Researcher: The surface this antibody Fv covers is mostly strand, a mix of charged and nonpolar side chains on a gamma-butyrobetaine hydroxylase-like N-terminal domain-containing protein from unclassified Chloroflexota.

The target is: MEPEEIEVDRPKAEIRIKWNDGHAGYTELSTLRWNCPCAACKGEMGQPGRLAFINRLNPEETRLSRLEAVGLYALKPVWEDGHETGLYTYEHLRDLCQCEECMAAKPGKFKNRRLVG

The starting Fv is: VH: QVQLVQSGGGVVQPRRSLRLSCAASGFTFSNYTMHWVRQAPGKGLEWVAVIEPIRNIKYYADSVKGRFTVSRDNSKNTLYLQMNSLRAEDTSVYYCARGPEGGSGSGLYYGVMGTWGQGTLVTVSS VL: QPVLTQPPSASGSPGQRVTISCSGSSSNSGVISFNWYQQLPGTAPKLLIYSDNKRHSGVPDRFSGSKSGTSASLAISGLQSEDEAVYYCAATFKSNLGEVVFGGGTKLTVL

Predicted starting complex, target first:
């Protein structure tokens, strides 16, 4: 399952993805940053990462400088705070879809979403 | 010889649709970022849209967002601009332009447009 | 949206040096890179300068570019009648990477 098209919409603060299975959905940039899979953010090997110890992100942490395709399997966001270590597989990106259908299939997944501010 | 040959322009009524084409030759089309830029009669250049290679990562100018769709067909070496819900202010000469090879934000070539098509006029008129 | 401001016109006599300015709006996001384009009457734009100061292939060395903070300059030395054209700066900003902003253009007249 792979993206066919990806639109970056900075005013709406989201990425919109059309998938090769015909699904069309989106992920908010703040959701993307809160779910950064890199070791510093998420942690690894039984140690928690930075995101486990904070309740709020700074605005520049959720503003996208650019979005890079990495090989054929992942996307790498580059954020305005300089963070670029998160590598999101397409499976992970699909799990982060916030469209109505996907949210209904995963009740409660996004209810504790913390915004910048 | 790197060439971009455009087609699909014309006169169209407001709220109608039009699709522009930009046929590429002389380079490996699928490896390049591609842009659309427009120029209203007697006015300056306005960037419209970009599509990057690999996953077709796209960005649009706010003035066309939601109405225009950039796309590419690598098997035909052709870039497209689908223009829906056309307005009088969309009247312009539309240019396609080749950006850098690779799409992931090369630091040396940010926003560079090294080769341009000849332009095609779109007139939106009642 | 970042804005690039250029003077609407400039002029010079053959053999003179002319500079064309391009000023970015101040914001909490900086300009990354400036490019310059020449548009002769009735033709498509042509790349002159990229990455602030690098000449595109085939561009004479009498064309030069520079950057200072959020501003850029295009200099044309040894002005020739064929330099009469509209010149556009373009930039990519940190806040808008992937996107491109054009200045309003400067019409250069050779007297």
């Amino acid at each position: 399952m792979e993206p066919e098209e990806i639109e970056v919409d900075r005013p709406k603060a989201e990425i919109r993805i059309k998938w090769n299975d015909g699904h069309a959905g989106y992920t908010e940039l703040s959701t993307l940053r809160w779910n950064c899979p890199c070791a510093a953010c998420k942690g690894e090997m039984g140690q928690p990462g930075r995101l486990a110890f904070i309740n709020r992100l700074n605005p520049e942490e959720t503003r996208l400088s650019r979005l890079e395709a990495v090989g054929l399997y992942a996307l790498k966001p580059v954020w305005e705070d300089g963070h670029e270590t998160g590598l999101y597989t397409y499976e992970h990106l699909r799990d982060l879809c916030q469209c109505e259908e996907c949210m209904a299939a995963k009740p409660g997944k996004f209810k504790n979403r913390r915004l910048v501010g | 010889q790197v060439q971009l040959v455009q087609s699909g322009g014309g006169v169209v009524q407001p709220r109608r649709s039009l699709r522009l084409s930009c046929a590429a030759s002389g380079f490996t089309f699928s490896n390049y970022t591609m842009h659309w830029v427009r120029q209203a009669p007697g006015k300056g250049l306005e960037w419209v849209a970009v599509i990057e290679p690999i996953r077709n990562i796209k960005y649009y100018a706010d003035s066309v967002k939601g109405r225009f769709t950039v796309s590419r067909d690598n098997s035909k070496n052709t870039l497209y601009l689908q223009m829906n819900s056309l307005r009088a202010e969309d009247t312009s000469v539309y240019y396609c332009a080749r950006g850098p090879e690779g799409g992931s934000g090369s630091g040396l070539y940010y926003g560079v447009m090294g080769t341009w098509g000849q332009g095609t006029l779109v007139t939106v008129s009642s | 949206q970042p804005v690039l401001t250029q003077p609407p016109s400039a002029s010079g006599s053959p053999g003179q040096r002319v500079t064309i300015s391009c000023s970015g709006s101040s914001s909490n996001s900086g300009v990354i890179s400036f490019n310059w384009y020449q548009q002769l009457p009735g033709t498509a734009p042509k790349l002159l300068i990229y990455s602030d100061n690098k000449r595109h292939s085939g561009v004479p060395d009498r064309f030069s570019g520079s950057k200072s903070g959020t501003s850029a300059s295009l200099a044309i030395s040894g002005l020739q009648s064929e330099d009469e054209a509209v010149y556009y700066c373009a930039a990519t900003f940190k806040s808008n990477l992937g996107e491109v902003v054009f200045g309003g253009g400067t019409k250069l007249t050779v007297l």

How do they meet?

Modeller: All structures and binding effects here are computed, not measured. Numbering runs sequentially along each chain. In CDR-H2, VH Asn56 and Lys58 pair backbones with target Ile6, and VH Lys58 also with target Val8. CDR-L3 meets target Arg10, Ser65 and Arg66. Each variant is compared with its parent, the best design so far.

Researcher: How do VH Glu101Asn and Gly103Tyr with VL Gly98Asp alter the interaction?

Modeller: The predicted interaction is greatly diminished, so the parent stays. None of the original residues holds a steady target contact, and the variant cannot be placed reliably, leaving the loss unexplained.

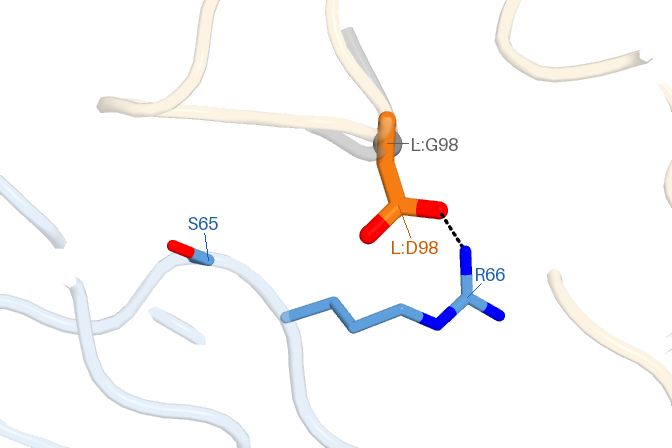
VL Gly98Asp is shown with target Ser65 and Arg66, with the old side chain gray, the new one orange and target residues blue. Throughout, dashed lines are the polar contacts of just the one model drawn; some don't hold up in repeat predictions, and the text doesn't count them.

Researcher: Do VH Ile54Asn and Lys58Leu with VL Ser95Gly improve binding, or are they a liability?

Modeller: They are a large predicted liability. In the parent, VH Ile54 rests against target Ala69, VH Lys58 forms a salt bridge with target Glu5, and the VL Ser95 backbone bonds to target Arg10. Losing nonpolar bulk and positive charge may hurt, but no dependable pose emerges to confirm it.

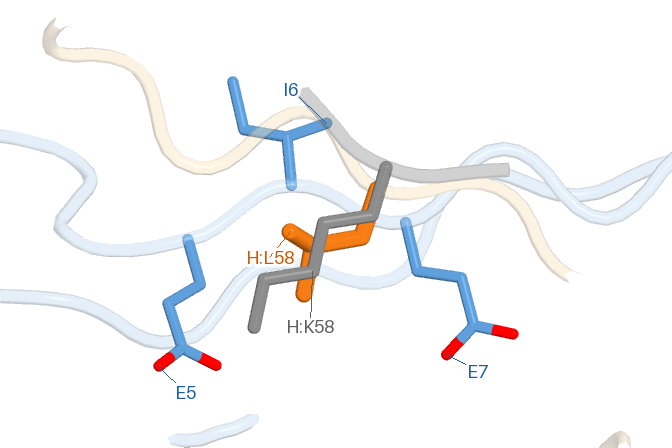
VH Lys58Leu is overlaid on the parent's pose beside target Glu5, Ile6 and Glu7.

Researcher: Do VH Arg55Leu and Gly103Tyr do anything to binding at all?

Modeller: Yes, they strengthen predicted binding, and this becomes the parent. VH Arg55 has a salt bridge to target Glu2 and several hydrogen bonds; leucine instead nestles among target Pro3, Ile6, Ala69 and Tyr90, a largely nonpolar patch that plausibly suits it. In CDR-H3, VH Tyr103 adds packing against target Glu68 and Ala69, and a hydrogen bond to the latter's backbone. Either substitution could be responsible.

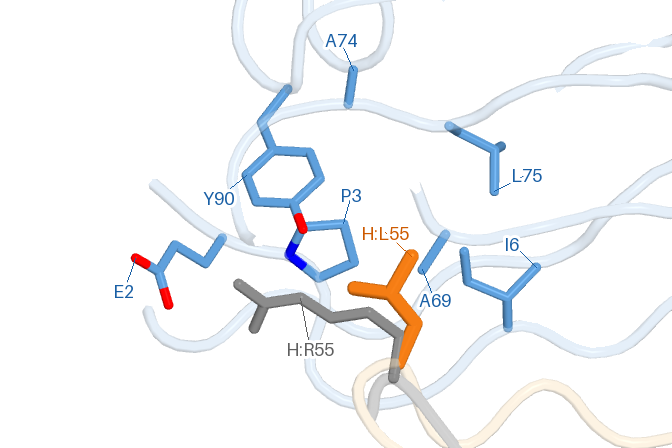
VH Arg55Leu is shown with target Glu2, Pro3, Ile6, Ala69 and Tyr90.

Researcher: How do VH Gly99Asp and Glu101Asn with VL Gly98Asp change the interaction?

Modeller: It is predicted to diminish, so none is kept. VL Asp98 gains a salt bridge to target Arg66, but target Arg10 trades its bonds with VL Leu97 and Glu99 for one with VL Asn96. That exchange may be costly. Neither VH position contacts the target steadily, before or after.

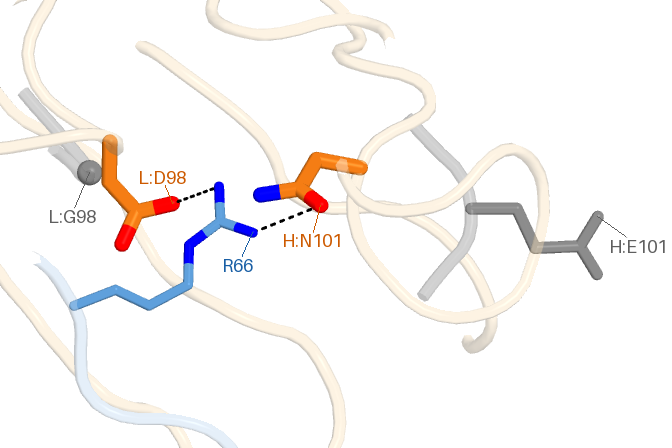
VL Gly98Asp and VH Glu101Asn are shown with target Arg66.

Researcher: Are VH Ile57Leu with VL Leu97Asn and Glu99Pro an improvement or a liability?

Modeller: A severe liability, as modelled. In the parent, VH Ile57 lies against target Ile6 and Leu67, VL Leu97 covers target Ser65 and Arg66, and VL Glu99 pairs with target Arg10. Both loops may be disturbed, though the variant's placement is uncertain.

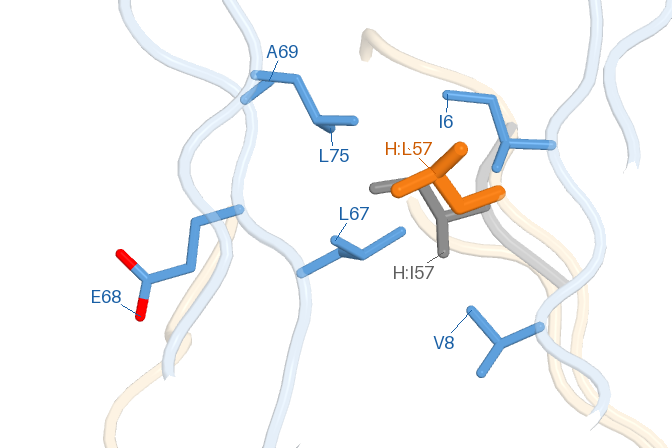
VH Ile57Leu is overlaid on the parent's pose near target Ile6, Val8 and Leu67.

Researcher: Do VH Glu52Gln and Met113Leu with VL Gly98Asn affect binding at all?

Modeller: Yes, computed binding strengthens, and all three carry forward. VH 52 gives up a salt bridge with target Arg66 and just grazes target Leu67. VL Asn98 now brushes target Ser65 and Arg66, while VH 113 stays out of contact. The benefit may be indirect: VL Asn96 gains packing against target Arg10, and VL Leu97 switches its backbone bond from that arginine to target Ser65.

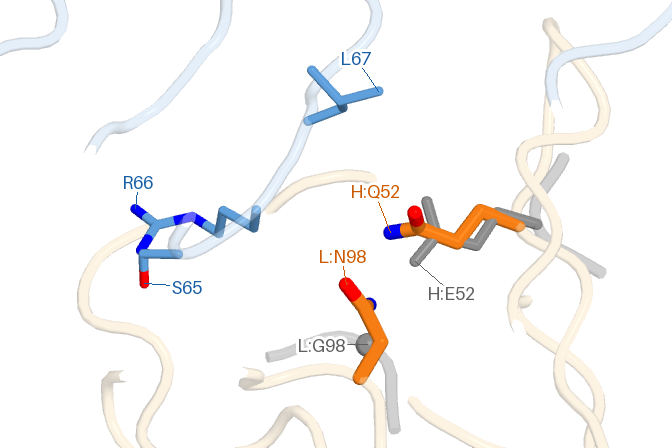
VH Glu52Gln and VL Gly98Asn are shown with target Ser65, Arg66 and Leu67.

Researcher: How do VH Gly99Asp and Gly102Pro with VL Asn98Asp alter the interaction?

Modeller: The predicted interaction is enhanced, giving a new parent. VL 98 goes from a glancing contact to packing and a salt bridge with target Arg66, and VH Gln52 and Tyr59 gain hydrogen bonds to the backbone of target Leu67. Neither VH substitution makes steady contact. Both aspartates appear in an earlier losing variant, so context seems to matter; perhaps replacing VH Glu52 frees that arginine for another acid.

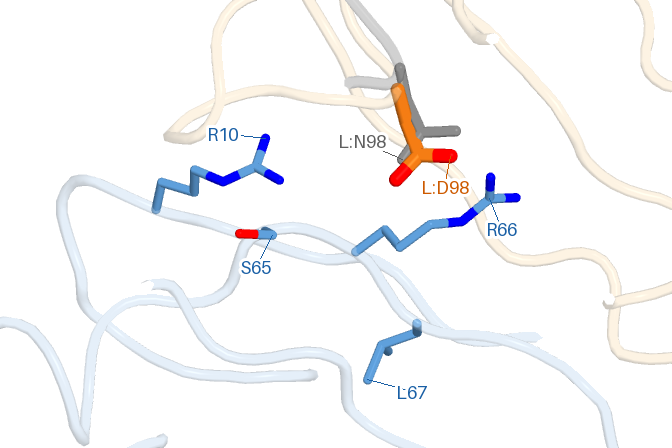
VL Asn98Asp is shown with target Arg10, Ser65, Arg66 and Leu67.

Researcher: Do VH Tyr103Gln and Ser106Thr improve binding, or are they a liability?

Modeller: Neither; they are predicted to be about neutral, and the parent stays. VH 103 loses its hydrogen bond to target Ala69, and VH 106 its faint touch on target Glu68. Those contacts appear dispensable here.

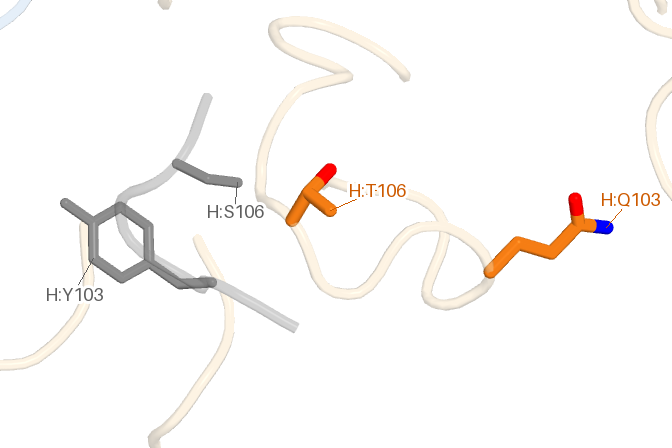
VH Tyr103Gln and Ser106Thr are shown with the parent overlaid on the variant's pose.

Researcher: Do VH Asn56Ser, Ile57Leu and Gly105Lys do anything to binding?

Modeller: Yes, they sharply weaken it in the model. VH 56 loses its hold on target Glu4, Glu5 and Ile6, VH 57 leaves target Leu67, and VH 105 loses its light contacts. Neighbouring VH Lys58 also loses its salt bridge and one backbone bond, suggesting that the strand pairing partly peels away.

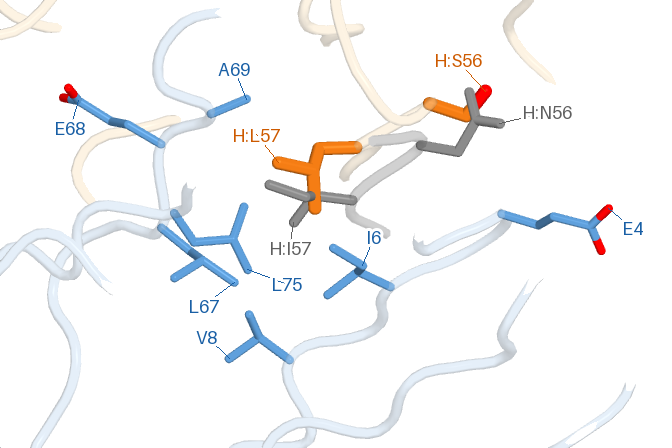
VH Ile57Leu and Asn56Ser are shown with target Glu4, Ile6, Val8 and Leu67.

Researcher: What do VH Leu55Gly and Tyr110Phe with VL Asn96Ile do to the interaction?

Modeller: It is expected to diminish greatly. No trustworthy pose emerges, but glycine cannot fill the patch that VH Leu55 occupies, and isoleucine cannot replace the VL Asn96 hydrogen bond to target Arg10. VH Tyr110 leans on target Arg66 in the parent; the effect of removing its hydroxyl cannot be separated out.

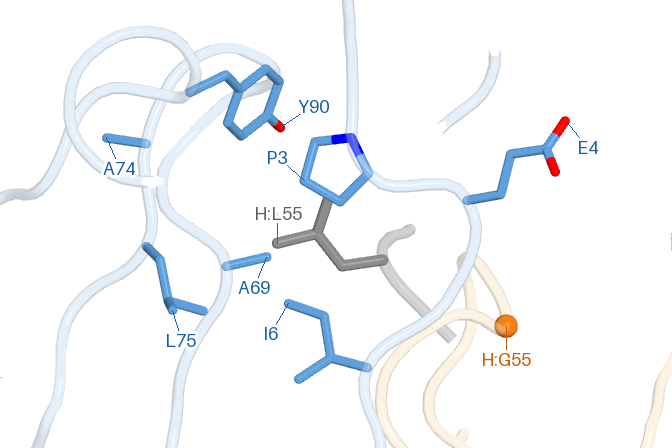
VH Leu55Gly is overlaid on the parent's pose near target Pro3, Ile6, Ala69 and Tyr90.

Researcher: Do VH Asn56Tyr with VL Ser95Trp and Leu97Pro help binding or hinder it?

Modeller: They are predicted to hinder it badly. VH 56 still touches target Glu5 but loses its bonds to target Glu4 and Ile6. VL Pro97, lacking an amide hydrogen, no longer pairs with target Ser65, and both bonds to target Leu67 disappear. New packing of VL Trp95 against target Glu80 apparently cannot compensate.

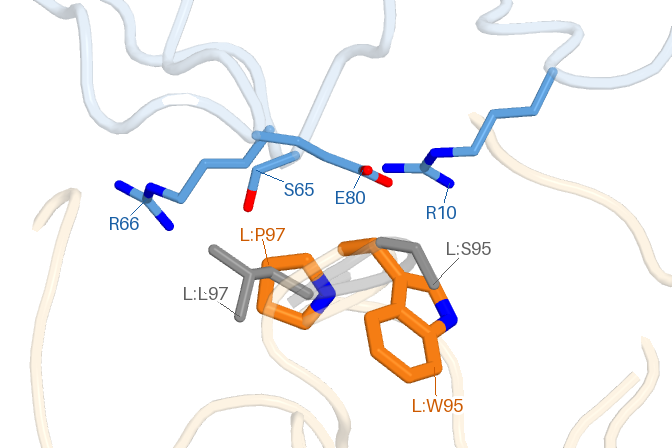
VL Ser95Trp and Leu97Pro are shown with target Arg10, Ser65, Arg66 and Glu80.

Researcher: Do VH Ile54Thr with VL Asn96Ser and Asp98Glu have any effect?

Modeller: Yes, they weaken predicted binding. VH 54 still meets target Ala69 and VL 98 keeps its salt bridge, but the shorter VL Ser96 loses the hydrogen bond to target Arg10. Bonds from VH to the backbones of target Leu67 and Ala69 also vanish, which may contribute.

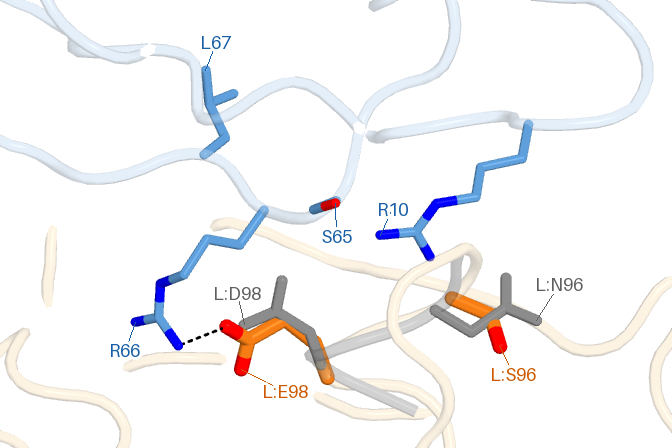
VL Asp98Glu and Asn96Ser are shown with target Arg10, Ser65, Arg66 and Leu67.

Researcher: How do VH Leu55Pro and Pro102Asp alter the interaction?

Modeller: They leave the modelled interaction essentially unaltered, so the parent stays. VH 55 keeps target Pro3 but exchanges target Ile6, Ala69 and Tyr90 for Glu4 and Leu75. VH Asn56 now pairs backbones with target Glu4, and VH 102 remains without steady contact. Proline's nonpolar ring may be an adequate substitute.

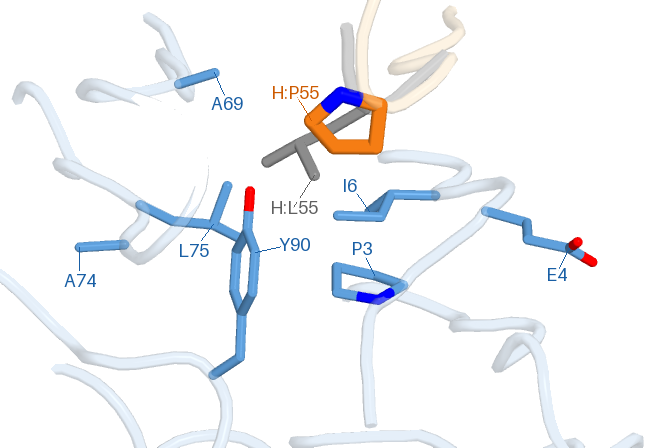
VH Leu55Pro is shown with target Pro3, Glu4, Ile6, Leu75 and Tyr90.

Researcher: Are VH Tyr103Phe with VL Asp98Glu and Glu99Leu an improvement or a liability?

Modeller: A major predicted liability. Two salt bridges go, from VL 98 to target Arg66 and from VL 99 to target Arg10. VH Phe103 touches target Ala69 but has no hydroxyl to bond with it. Since an earlier variant tolerates losing that bond, the VL substitutions are likelier causes.

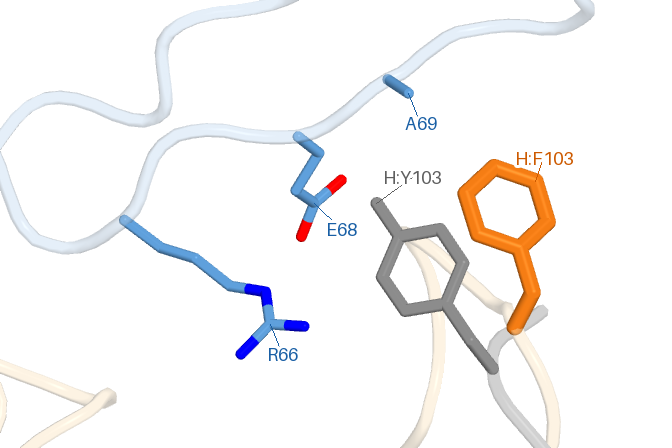
VH Tyr103Phe is shown with target Arg66, Glu68 and Ala69.

Researcher: Do VH Ser104Gly and Gly105Asp with VL Val100Ala do anything to binding?

Modeller: Yes, they strengthen computed binding and enter the parent. None of the new residues contacts the target steadily, and VH 105 stops brushing target Glu68 and Ala69. VH Tyr110 does gain a hydrogen bond to target Glu68, so the loop may settle differently, but the contacts explain little more.

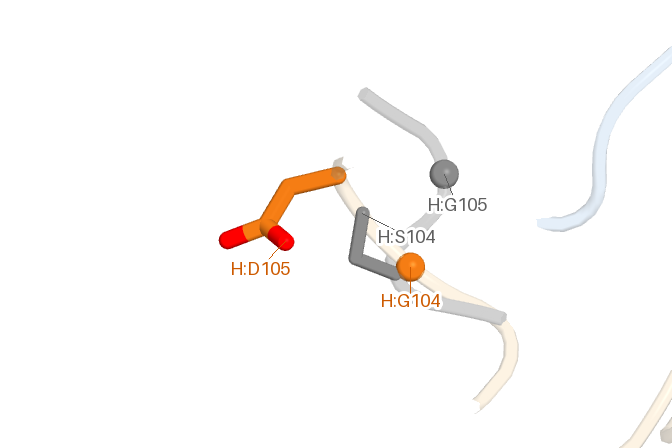
VH Gly105Asp and Ser104Gly are shown with the earlier parent overlaid on the variant's pose.

Researcher: How do VH Gln52Val and Tyr59Gly with VL Asp98Glu change the interaction?

Modeller: The predicted interaction is much diminished. Valine cannot supply the VH Gln52 bond to target Leu67, and glycine removes the ring lying against target Val8 and Arg10. VH Asn56 also lets go, suggesting a loosened CDR-H2. VL 98 moves its salt bridge from target Arg66 to Arg10.

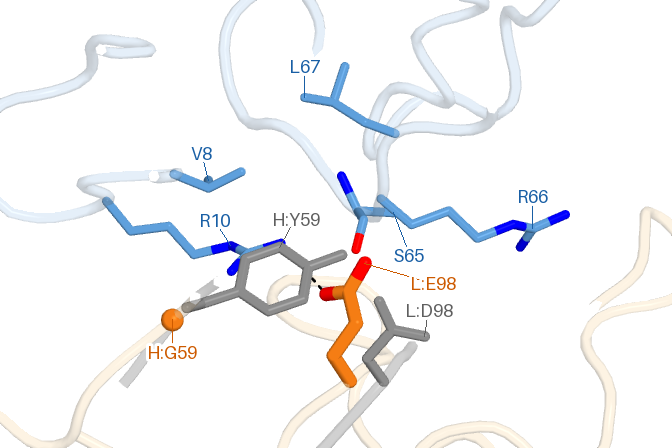
VL Asp98Glu and VH Tyr59Gly are shown with target Val8, Arg10, Arg66 and Leu67.

Researcher: Do VH Leu55Tyr and Lys58Ser improve binding, or are they a liability?

Modeller: They are a large liability in the prediction. VH Tyr55 keeps leucine's packing and adds bonds to target Ile6 and Tyr90, yet VH Asn56 loses its hydrogen bonds, perhaps displaced by the bigger ring. VH Ser58 retains backbone pairing but lacks lysine's packing and salt bridge with target Glu5.

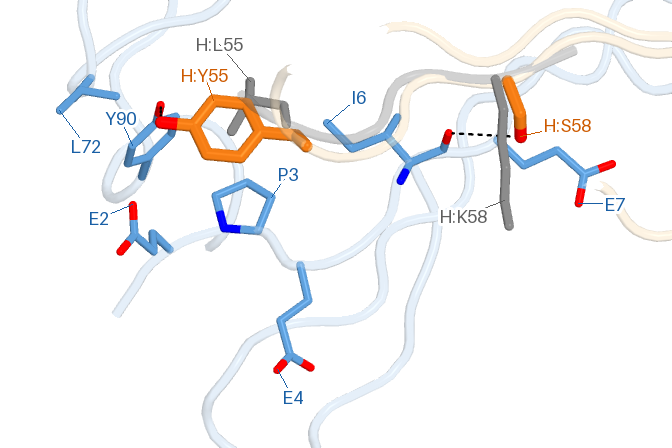
VH Leu55Tyr and Lys58Ser are shown with target Pro3, Glu4, Ile6, Glu7 and Tyr90.

Researcher: Which design is best overall?

Modeller: It carries VH Glu52Gln, Arg55Leu, Gly99Asp, Gly102Pro, Gly103Tyr, Ser104Gly, Gly105Asp and Met113Leu, with VL Gly98Asp and Val100Ala. It is predicted to bind far better than the start, with a confidently modelled interface.

Its sequence is: VH: QVQLVQSGGGVVQPRRSLRLSCAASGFTFSNYTMHWVRQAPGKGLEWVAVIQPILNIKYYADSVKGRFTVSRDNSKNTLYLQMNSLRAEDTSVYYCARDPEPYGDSGLYYGVLGTWGQGTLVTVSS VL: QPVLTQPPSASGSPGQRVTISCSGSSSNSGVISFNWYQQLPGTAPKLLIYSDNKRHSGVPDRFSGSKSGTSASLAISGLQSEDEAVYYCAATFKSNLDEAVFGGGTKLTVL

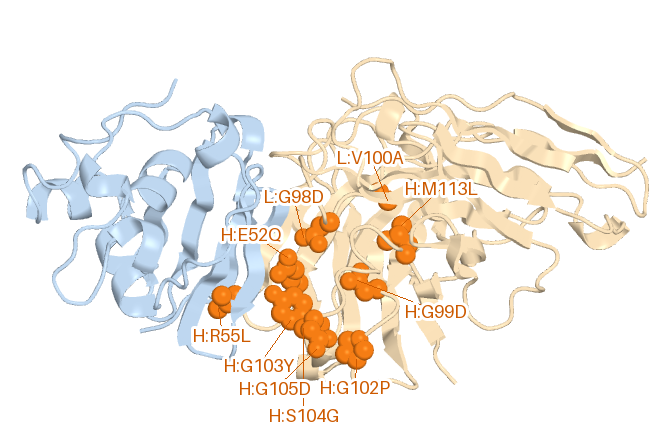
The final complex shows the target in pale blue and the binder in pale orange, with side chains that differ from the start as orange spheres.

Researcher: What does this target want from a binder?

Modeller: The predictions favor a CDR-H2 paired with the backbone of target Ile6 and Val8, with asparagine at VH 56, isoleucine at VH 57, lysine at VH 58 facing target Glu5, and tyrosine at VH 59. They favor a modest nonpolar side chain at VH 55 beside target Pro3, and hydrogen-bond donors at VH 52 and 110 for target Leu67 and Glu68. VH 103 seems more tolerant. In CDR-L3, they favor VL Asn96 against target Arg10, VL Leu97 paired with target Ser65, and VL Asp98 against target Arg66.

Because substitutions come in groups, individual preferences are inferences. With that caution, the predictions argue against glycine or tyrosine at VH 55, proline at VL 97, glutamate at VL 98, and replacing VL Glu99. Above all, they favor leaving VH 56 to 59 intact: every variant that alters this stretch fares far worse.